# Designing a minibinder against a putative CBS domain protein

A methionine on a strand near the target's N-terminus sits at the heart of this site, where the starting binder meets it with both side chains and backbone. The target is a putative CBS domain-containing protein from Rhodospirillales, and the binder has 77 residues.

Target sequence: MKVSKFLKLHGMLLLTMHPDFTLAEAARRFAQPVGSRKFSLAVVTDVDDHVLGVLSLGDIAHALGKYEEKAAHMLVRDVMTTAITSCGVDDDLEDVLKRMAGTGIRHMPVLEGGKLSGLVARRDALEFLYQQASLDVAHLTDWLFRSDARY

Starting binder: MSFLELFKKIRKVAKKKGRPIMLGAYQRPDGSYVAFQIYDDNKKRVAVKAVEDEDGENVTIEEITDKEEINELVSKV

In silico complex, binder last:
Amino acid sequence: MKVSKFLKLHGMLLLTMHPDFTLAEAARRFAQPVGSRKFSLAVVTDVDDHVLGVLSLGDIAHALGKYEEKAAHMLVRDVMTTAITSCGVDDDLEDVLKRMAGTGIRHMPVLEGGKLSGLVARRDALEFLYQQASLDVAHLTDWLFRSDARY
Amino acid sequence: MSFLELFKKIRKVAKKKGRPIMLGAYQRPDGSYVAFQIYDDNKKRVAVKAVEDEDGENVTIEEITDKEEINELVSKV
């Protein structure tokens, strides 16, 4: 299954962030949910949707632990991960999951023409594939044990 | 179309709102696709939503300023 098909069938929701936010502003953005969804990662973008990096709650926590009160005034661009791993819309979702497992990455930005088009969360992709496999087994079982008369 | 193409259409309409703070997309039960971007415009949240029918023939775009409606939109993802 292509990443593009997964995103269309499952949906996607991602937080974006300005590289010139302070970590205090970034933390506030993570703390202010819209709806019931919680975020642990934000994609840092420019105004043209190019990906500059990613920022996790873990990154903020690390900065607070290391720099204490100074951390609140540090900028996202100075703390974010810039050596990111991404995938394309035409990539195979199972191959993306294998890469995530091999590297320990839990979130992978999706790019189309070098611009941010979505996000694959490892948990969501695993749960989606498990649900698809369960539906395929149920459909096959119904096919094998159909009670409707053909005769 | 791709979600990137839907997001481009949204950005064209939302040109003066600056950078989005949130991107989202989902499929409705009727097979249509919804893409949206949320903006923080002068401490007010504004969503710009694009709906593409399943056949891709029609795209409608609307602006949403009601806080509860924005929260409901996000909750559908």

All structures and binding effects here are computed, not measured. Each round makes replacements in the reference, the best binder so far.

## Round 1

We change R to L at position 19 and A to E at position 25. R19 hydrogen-bonds to target H18 and lies against D46 and V47; A25 packs against target M12 and pairs with its backbone.

These replacements make a much poorer predicted binder. The pose shifts and L19 merely grazes target F21, while binder E25 keeps the M12 contacts. Losing arginine's reach or putting charge beside methionine could be responsible.

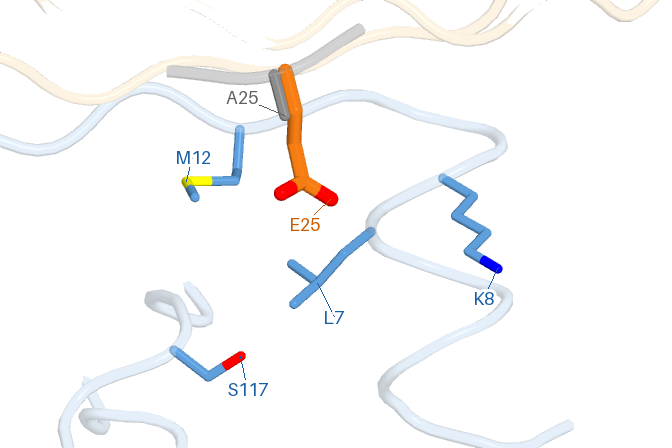
A to E at position 25 near target L7, K8 and M12, with the old side chain gray, the new one orange and target residues blue. Only one of the repeated predictions is pictured each time, with dashes for its possible hydrogen bonds; the description keeps to bonds found in a majority of the models.

## Round 2

Next come I to W at position 70 and V to S at position 74. I70 brushes target V34, and V74 rests on target L13 and V34.

The pair reduces predicted affinity. W70 finds no stable partner; S74 hydrogen-bonds to the target's G35 backbone but leaves L13. The polar bond may not repay the lost hydrophobic cover.

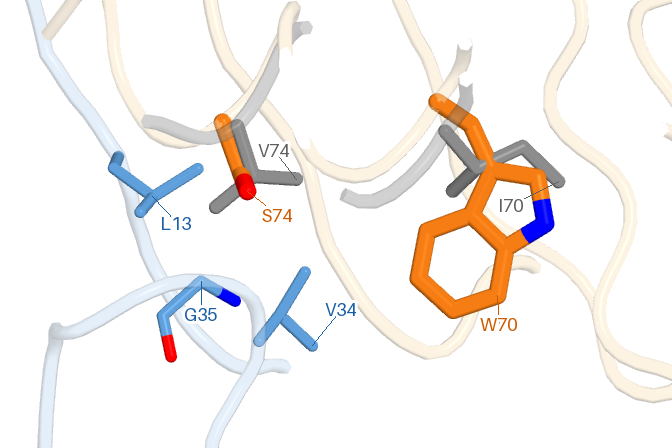
V to S at position 74 and I to W at position 70, with target L13, V34 and G35.

## Round 3

We try F to Y at position 3 and Q to R at position 27. F3 lies against target L7, K8 and M12, while Q27 skims target K8 and L9.

Predicted binding appears enhanced, and this becomes the reference. Y3 keeps the same partners and R27 only grazes target K8, so the contacts do not explain the gain.

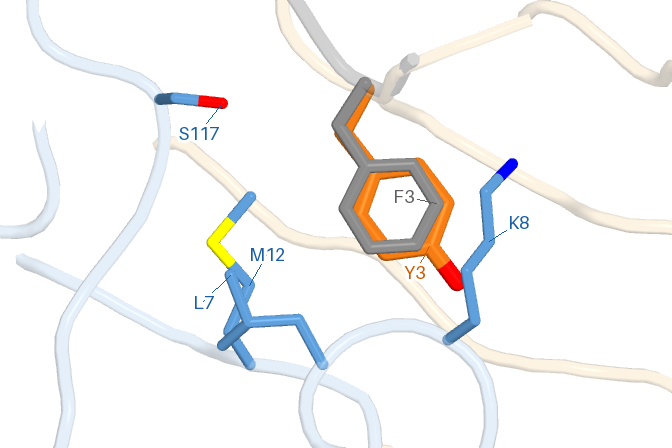
F to Y at position 3, with target L7, K8 and M12.

## Round 4

Here we change D to E at position 40 and V to A at position 77. D40 forms a salt bridge with target R29, near target E25; the terminal V77 touches target M12 and L13.

The predicted verdict is a gain, and both are carried forward. E40 keeps the bridge. A77 gives up M12, keeps L13 and adds a backbone hydrogen bond to target R37, perhaps because a smaller terminus settles more easily.

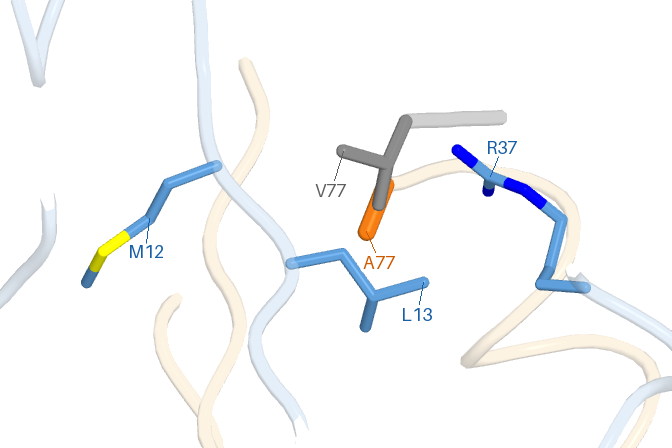
V to A at position 77, with target M12, L13 and R37.

## Round 5

The replacements are Y to F at position 33 and E to N at position 40. Y33 leans on target K8, and E40 pairs with target R29.

Predicted affinity probably sinks below the reference. F33 retains its contact, but neutral N40 hardly reaches R29, making the lost salt bridge the likelier cause.

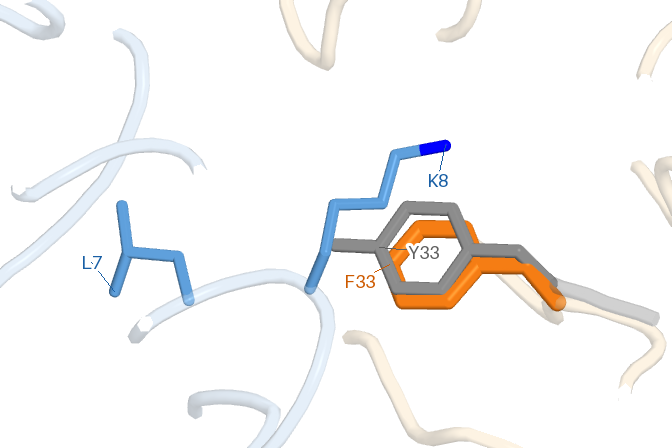
Y to F at position 33, with target L7 and K8.

## Round 6

We try Y to L at position 3 and A to I at position 77. Y3 contacts target L7 and K8; A77 touches target L13 and bonds to R37.

My read of the prediction is a probable loss. L3 trades target K8 for M12, and I77 reaches M12 but drops the R37 bond. Either the missing ring or the bulkier terminus could account for it.

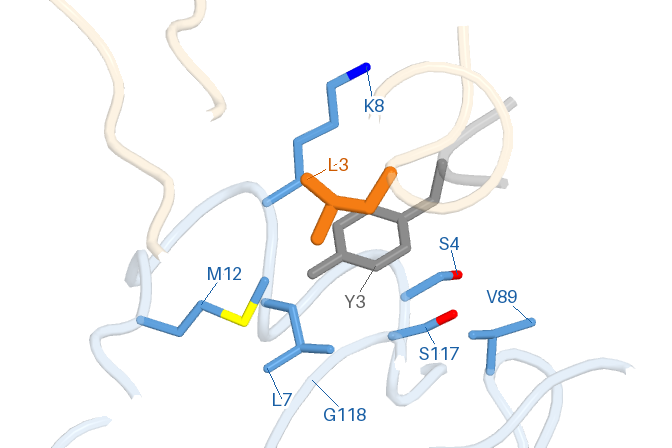
Y to L at position 3, with target L7, K8 and M12.

## Round 7

We change L to F at position 23. This strand residue sits among target M12, L14 and L116, pairing with the L14 backbone.

The replacement makes a poorer predicted binder. F23 keeps the pairing but trades target M12 for T16, and binder R11 loses its hydrogen bond to the target's L116 backbone. The ring probably fits this space less well.

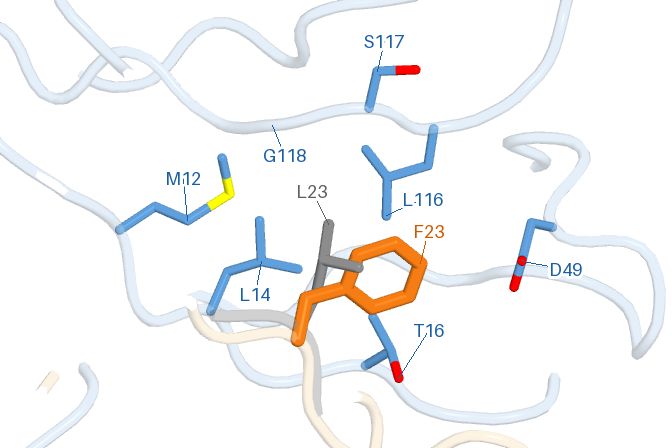
L to F at position 23, with target M12, L14, T16 and L116.

## Round 8

Now we take L to K at position 4 and E to K at position 40. L4 rests against target E112, and E40 bridges to target R29.

Together they reduce predicted affinity. K4 adds a hydrogen bond to the E112 backbone, but K40 has no lasting contact. Reversing the charge opposite an arginine is the natural suspect.

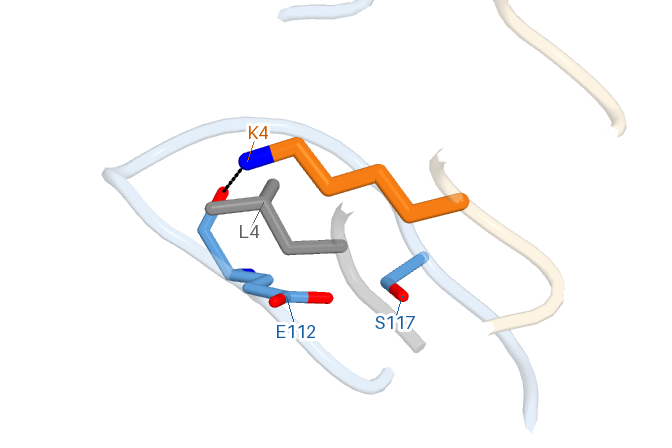
L to K at position 4, with target E112 and S117.

## Round 9

We try F to Y at position 7 and P to F at position 20. F7 covers target M12; P20 touches target V47 and makes a backbone hydrogen bond to T16.

Predicted binding appears diminished. Y7 stays on M12, while F20 keeps the hydrogen bond but moves its packing from V47 to T16. Proline's compact shape may matter, though the added hydroxyl could also cost something.

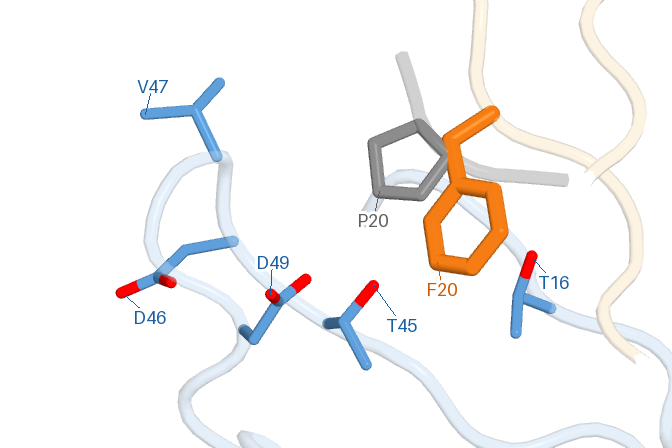
P to F at position 20, with target T16 and V47.

## Round 10

We make E to K at position 40 alone, changing the partner of target R29.

The predicted verdict is a loss. K40 again finds no stable contact, so this replacement is harmful by itself. Although target E25 is nearby, R29 seems to set the charge preference.

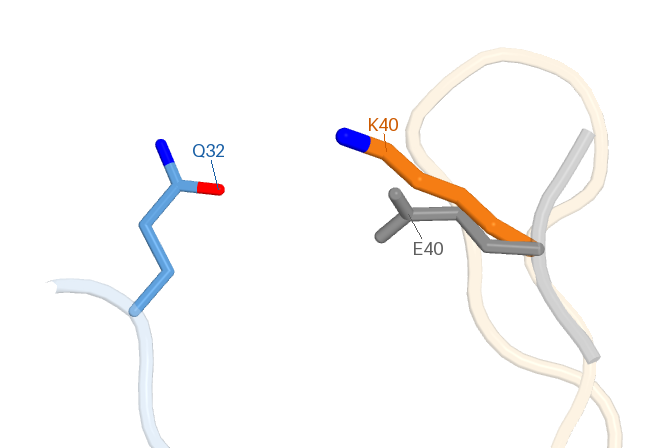
E to K at position 40 with target Q32, the old binder laid onto the new pose.

## Round 11

Next is R to L at position 27, where arginine only brushes target K8 and L9.

Predicted affinity probably stays level, and we keep R27. Leucine makes the same glancing contacts. This position seems tolerant, which points toward Y3 as the source of the gain in round 3 without proving it.

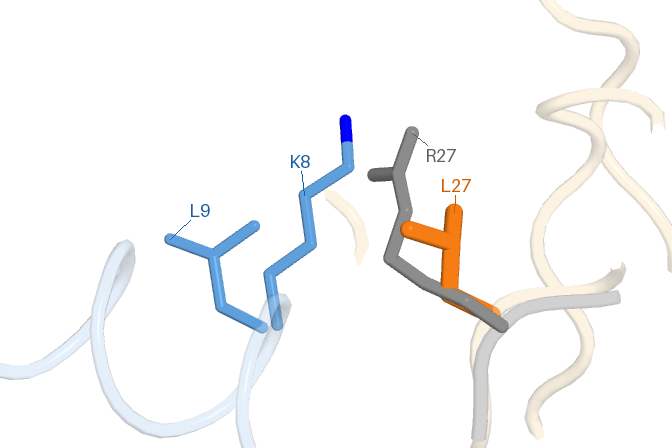
R to L at position 27, with target K8 and L9.

## Round 12

We change Y to W at position 33, on the binder's second strand, where tyrosine contacts target K8.

I read the prediction as a probable gain, and W33 enters the reference. The indole spans target K8, L9, H10 and G11, and binder Y3 now reaches target G11 and G118. A broad ring plausibly suits this turn from helix into strand, where glycine leaves the backbone accessible.

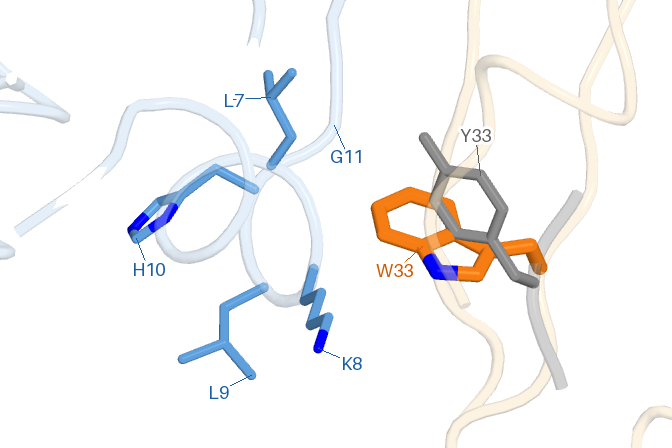
Y to W at position 33, with target K8, L9, H10 and G11.

## Round 13

We try L to F at position 4 and L to F at position 23. L4 touches target L7, E112 and S117; L23 sits among target M12, L14 and L116.

The result is a far poorer predicted binder. F4 trades target L7 for V89, F23 adds target T16, and binder Y3 loses both glycine contacts. F23 is already unfavorable alone, and a second ring may compound the crowding.

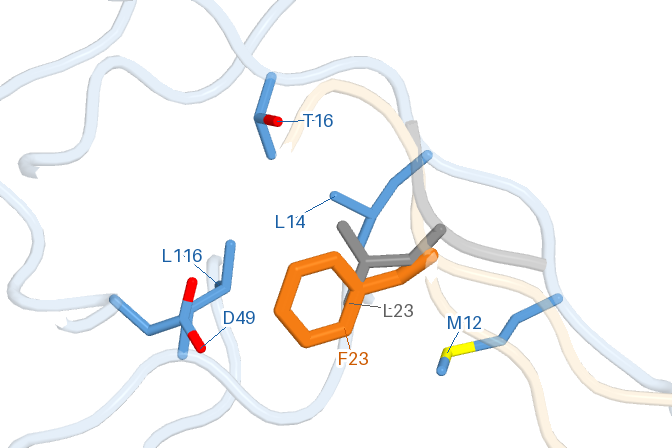
L to F at position 23, with target M12, L14, T16 and L116.

## Round 14

We reverse an earlier replacement with E to D at position 40, opposite target R29.

This is neutral for predicted affinity, and E40 stays. Aspartate makes the same salt bridge, so charge seems to matter more than length. That suggests A77 supplies the gain in round 4, although the background has since changed.

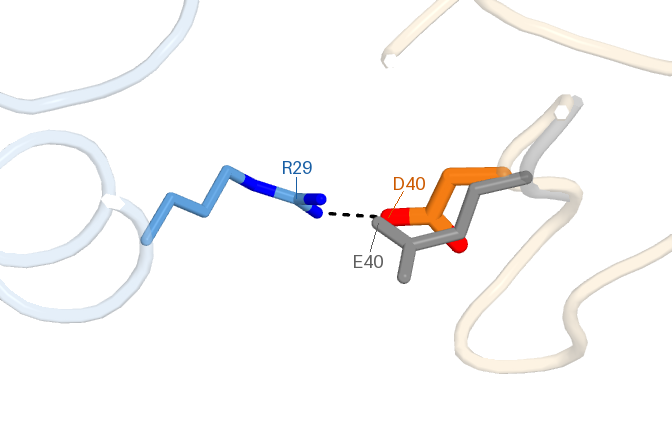
E to D at position 40, with target R29.

## Round 15

We change Y to K at position 3 and I to S at position 21. Y3 now contacts target L7, G11, M12 and G118 and hydrogen-bonds to the L119 backbone. I21 binds target T16 through its backbone.

Predicted binding appears greatly diminished. K3 bonds to the target's L7 and H10 backbones but abandons both glycines and L119. S21 keeps the T16 bonds. The lost ring is a likely cause, though serine may also weaken the strand.

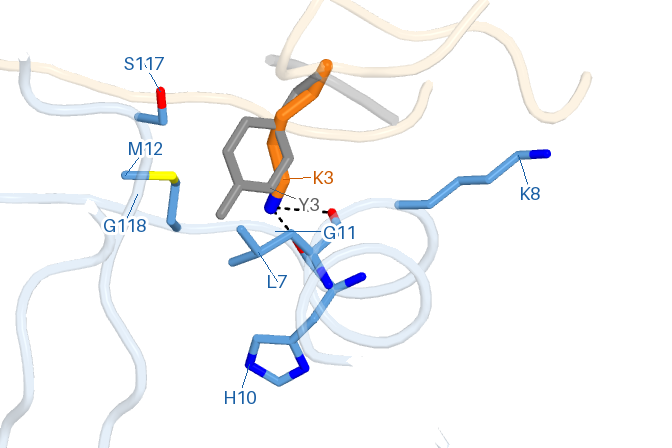
Y to K at position 3, with target L7, H10, G11, M12 and G118.

## Round 16

We try W to I at position 33, where the indole covers target K8 through G11.

The predicted verdict is a loss. I33 makes no persistent contact, and binder Y3 again leaves the glycines. Hydrophobicity without reach is apparently not enough.

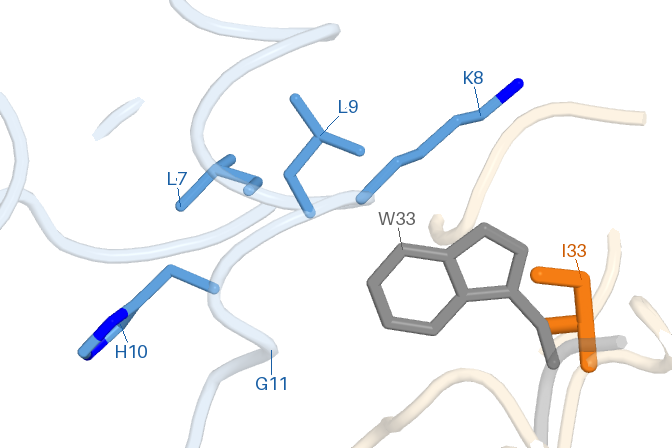
W to I at position 33, with target K8, L9, H10 and G11.

## Round 17

The replacements are K to R at position 8 and R to Q at position 45. Binder K8 forms a salt bridge with target E112; R45 rests on target V34, close to the like charge of R29.

Predicted affinity probably stays level, leaving the reference unchanged. R8 preserves the bridge, while Q45 removes the charge but only skims V34. Less repulsion may offset less packing.

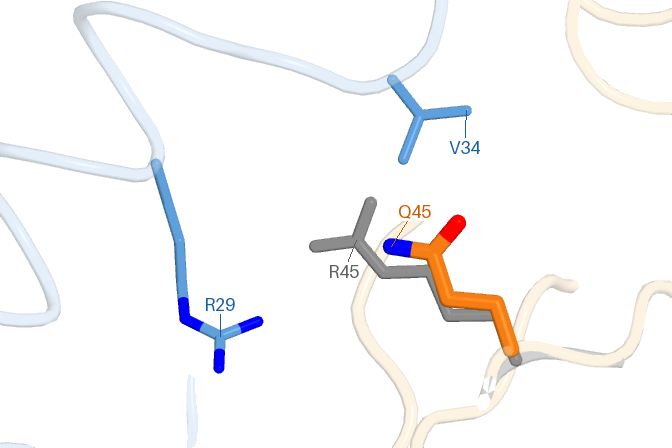
R to Q at position 45, with target R29 and V34.

## Round 18

We take Y to E at position 3 and I to L at position 21. Y3 lies against target L7, M12 and the two glycines, and I21 pairs with target T16.

My read of the prediction is a large loss. E3 gains a salt bridge with target K8 but gives up tyrosine's contacts, and binder K8 loses its bridge to target E112. L21 keeps the pairing and touches target R29. Position 3 again seems to prefer a ring, although position 21 changes too.

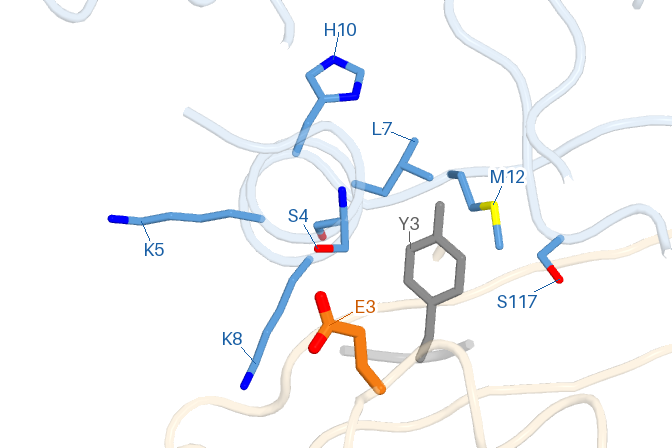
Y to E at position 3, with target L7, K8 and M12.

## What this target wants

The best design comes from round 12, carrying Y3, R27, W33, E40 and A77. It is predicted to bind far better than the start, with a confidently modelled interface.

Final binder: MSYLELFKKIRKVAKKKGRPIMLGAYRRPDGSWVAFQIYEDNKKRVAVKAVEDEDGENVTIEEITDKEEINELVSKA

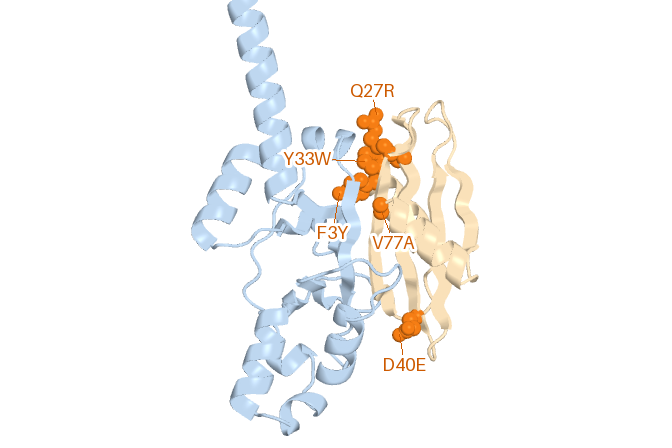
The final complex, with the target pale blue, the binder pale orange and side chains that differ from the start as orange spheres.

The predictions favor a binder strand, positions 20 to 25, that hydrogen-bonds along target M12, L14 and T16, with leucine rather than phenylalanine at 23. They favor broad rings near target G11: tryptophan at 33 and, less directly tested, tyrosine at 3. Position 40 needs an acid of either length for target R29, and a small residue seems best at 77.

Binder F7, M22 and V74 supply hydrophobic cover for target M12, L13 and V34, while basic residues at 8 and 11 meet target E112 and D49. Positions 27 and 45 look tolerant. The predictions argue against lysine at 40 and isoleucine at 33 and, from paired replacements only, against charge at 3, extra bulk at 4 or 20, and giving up R19.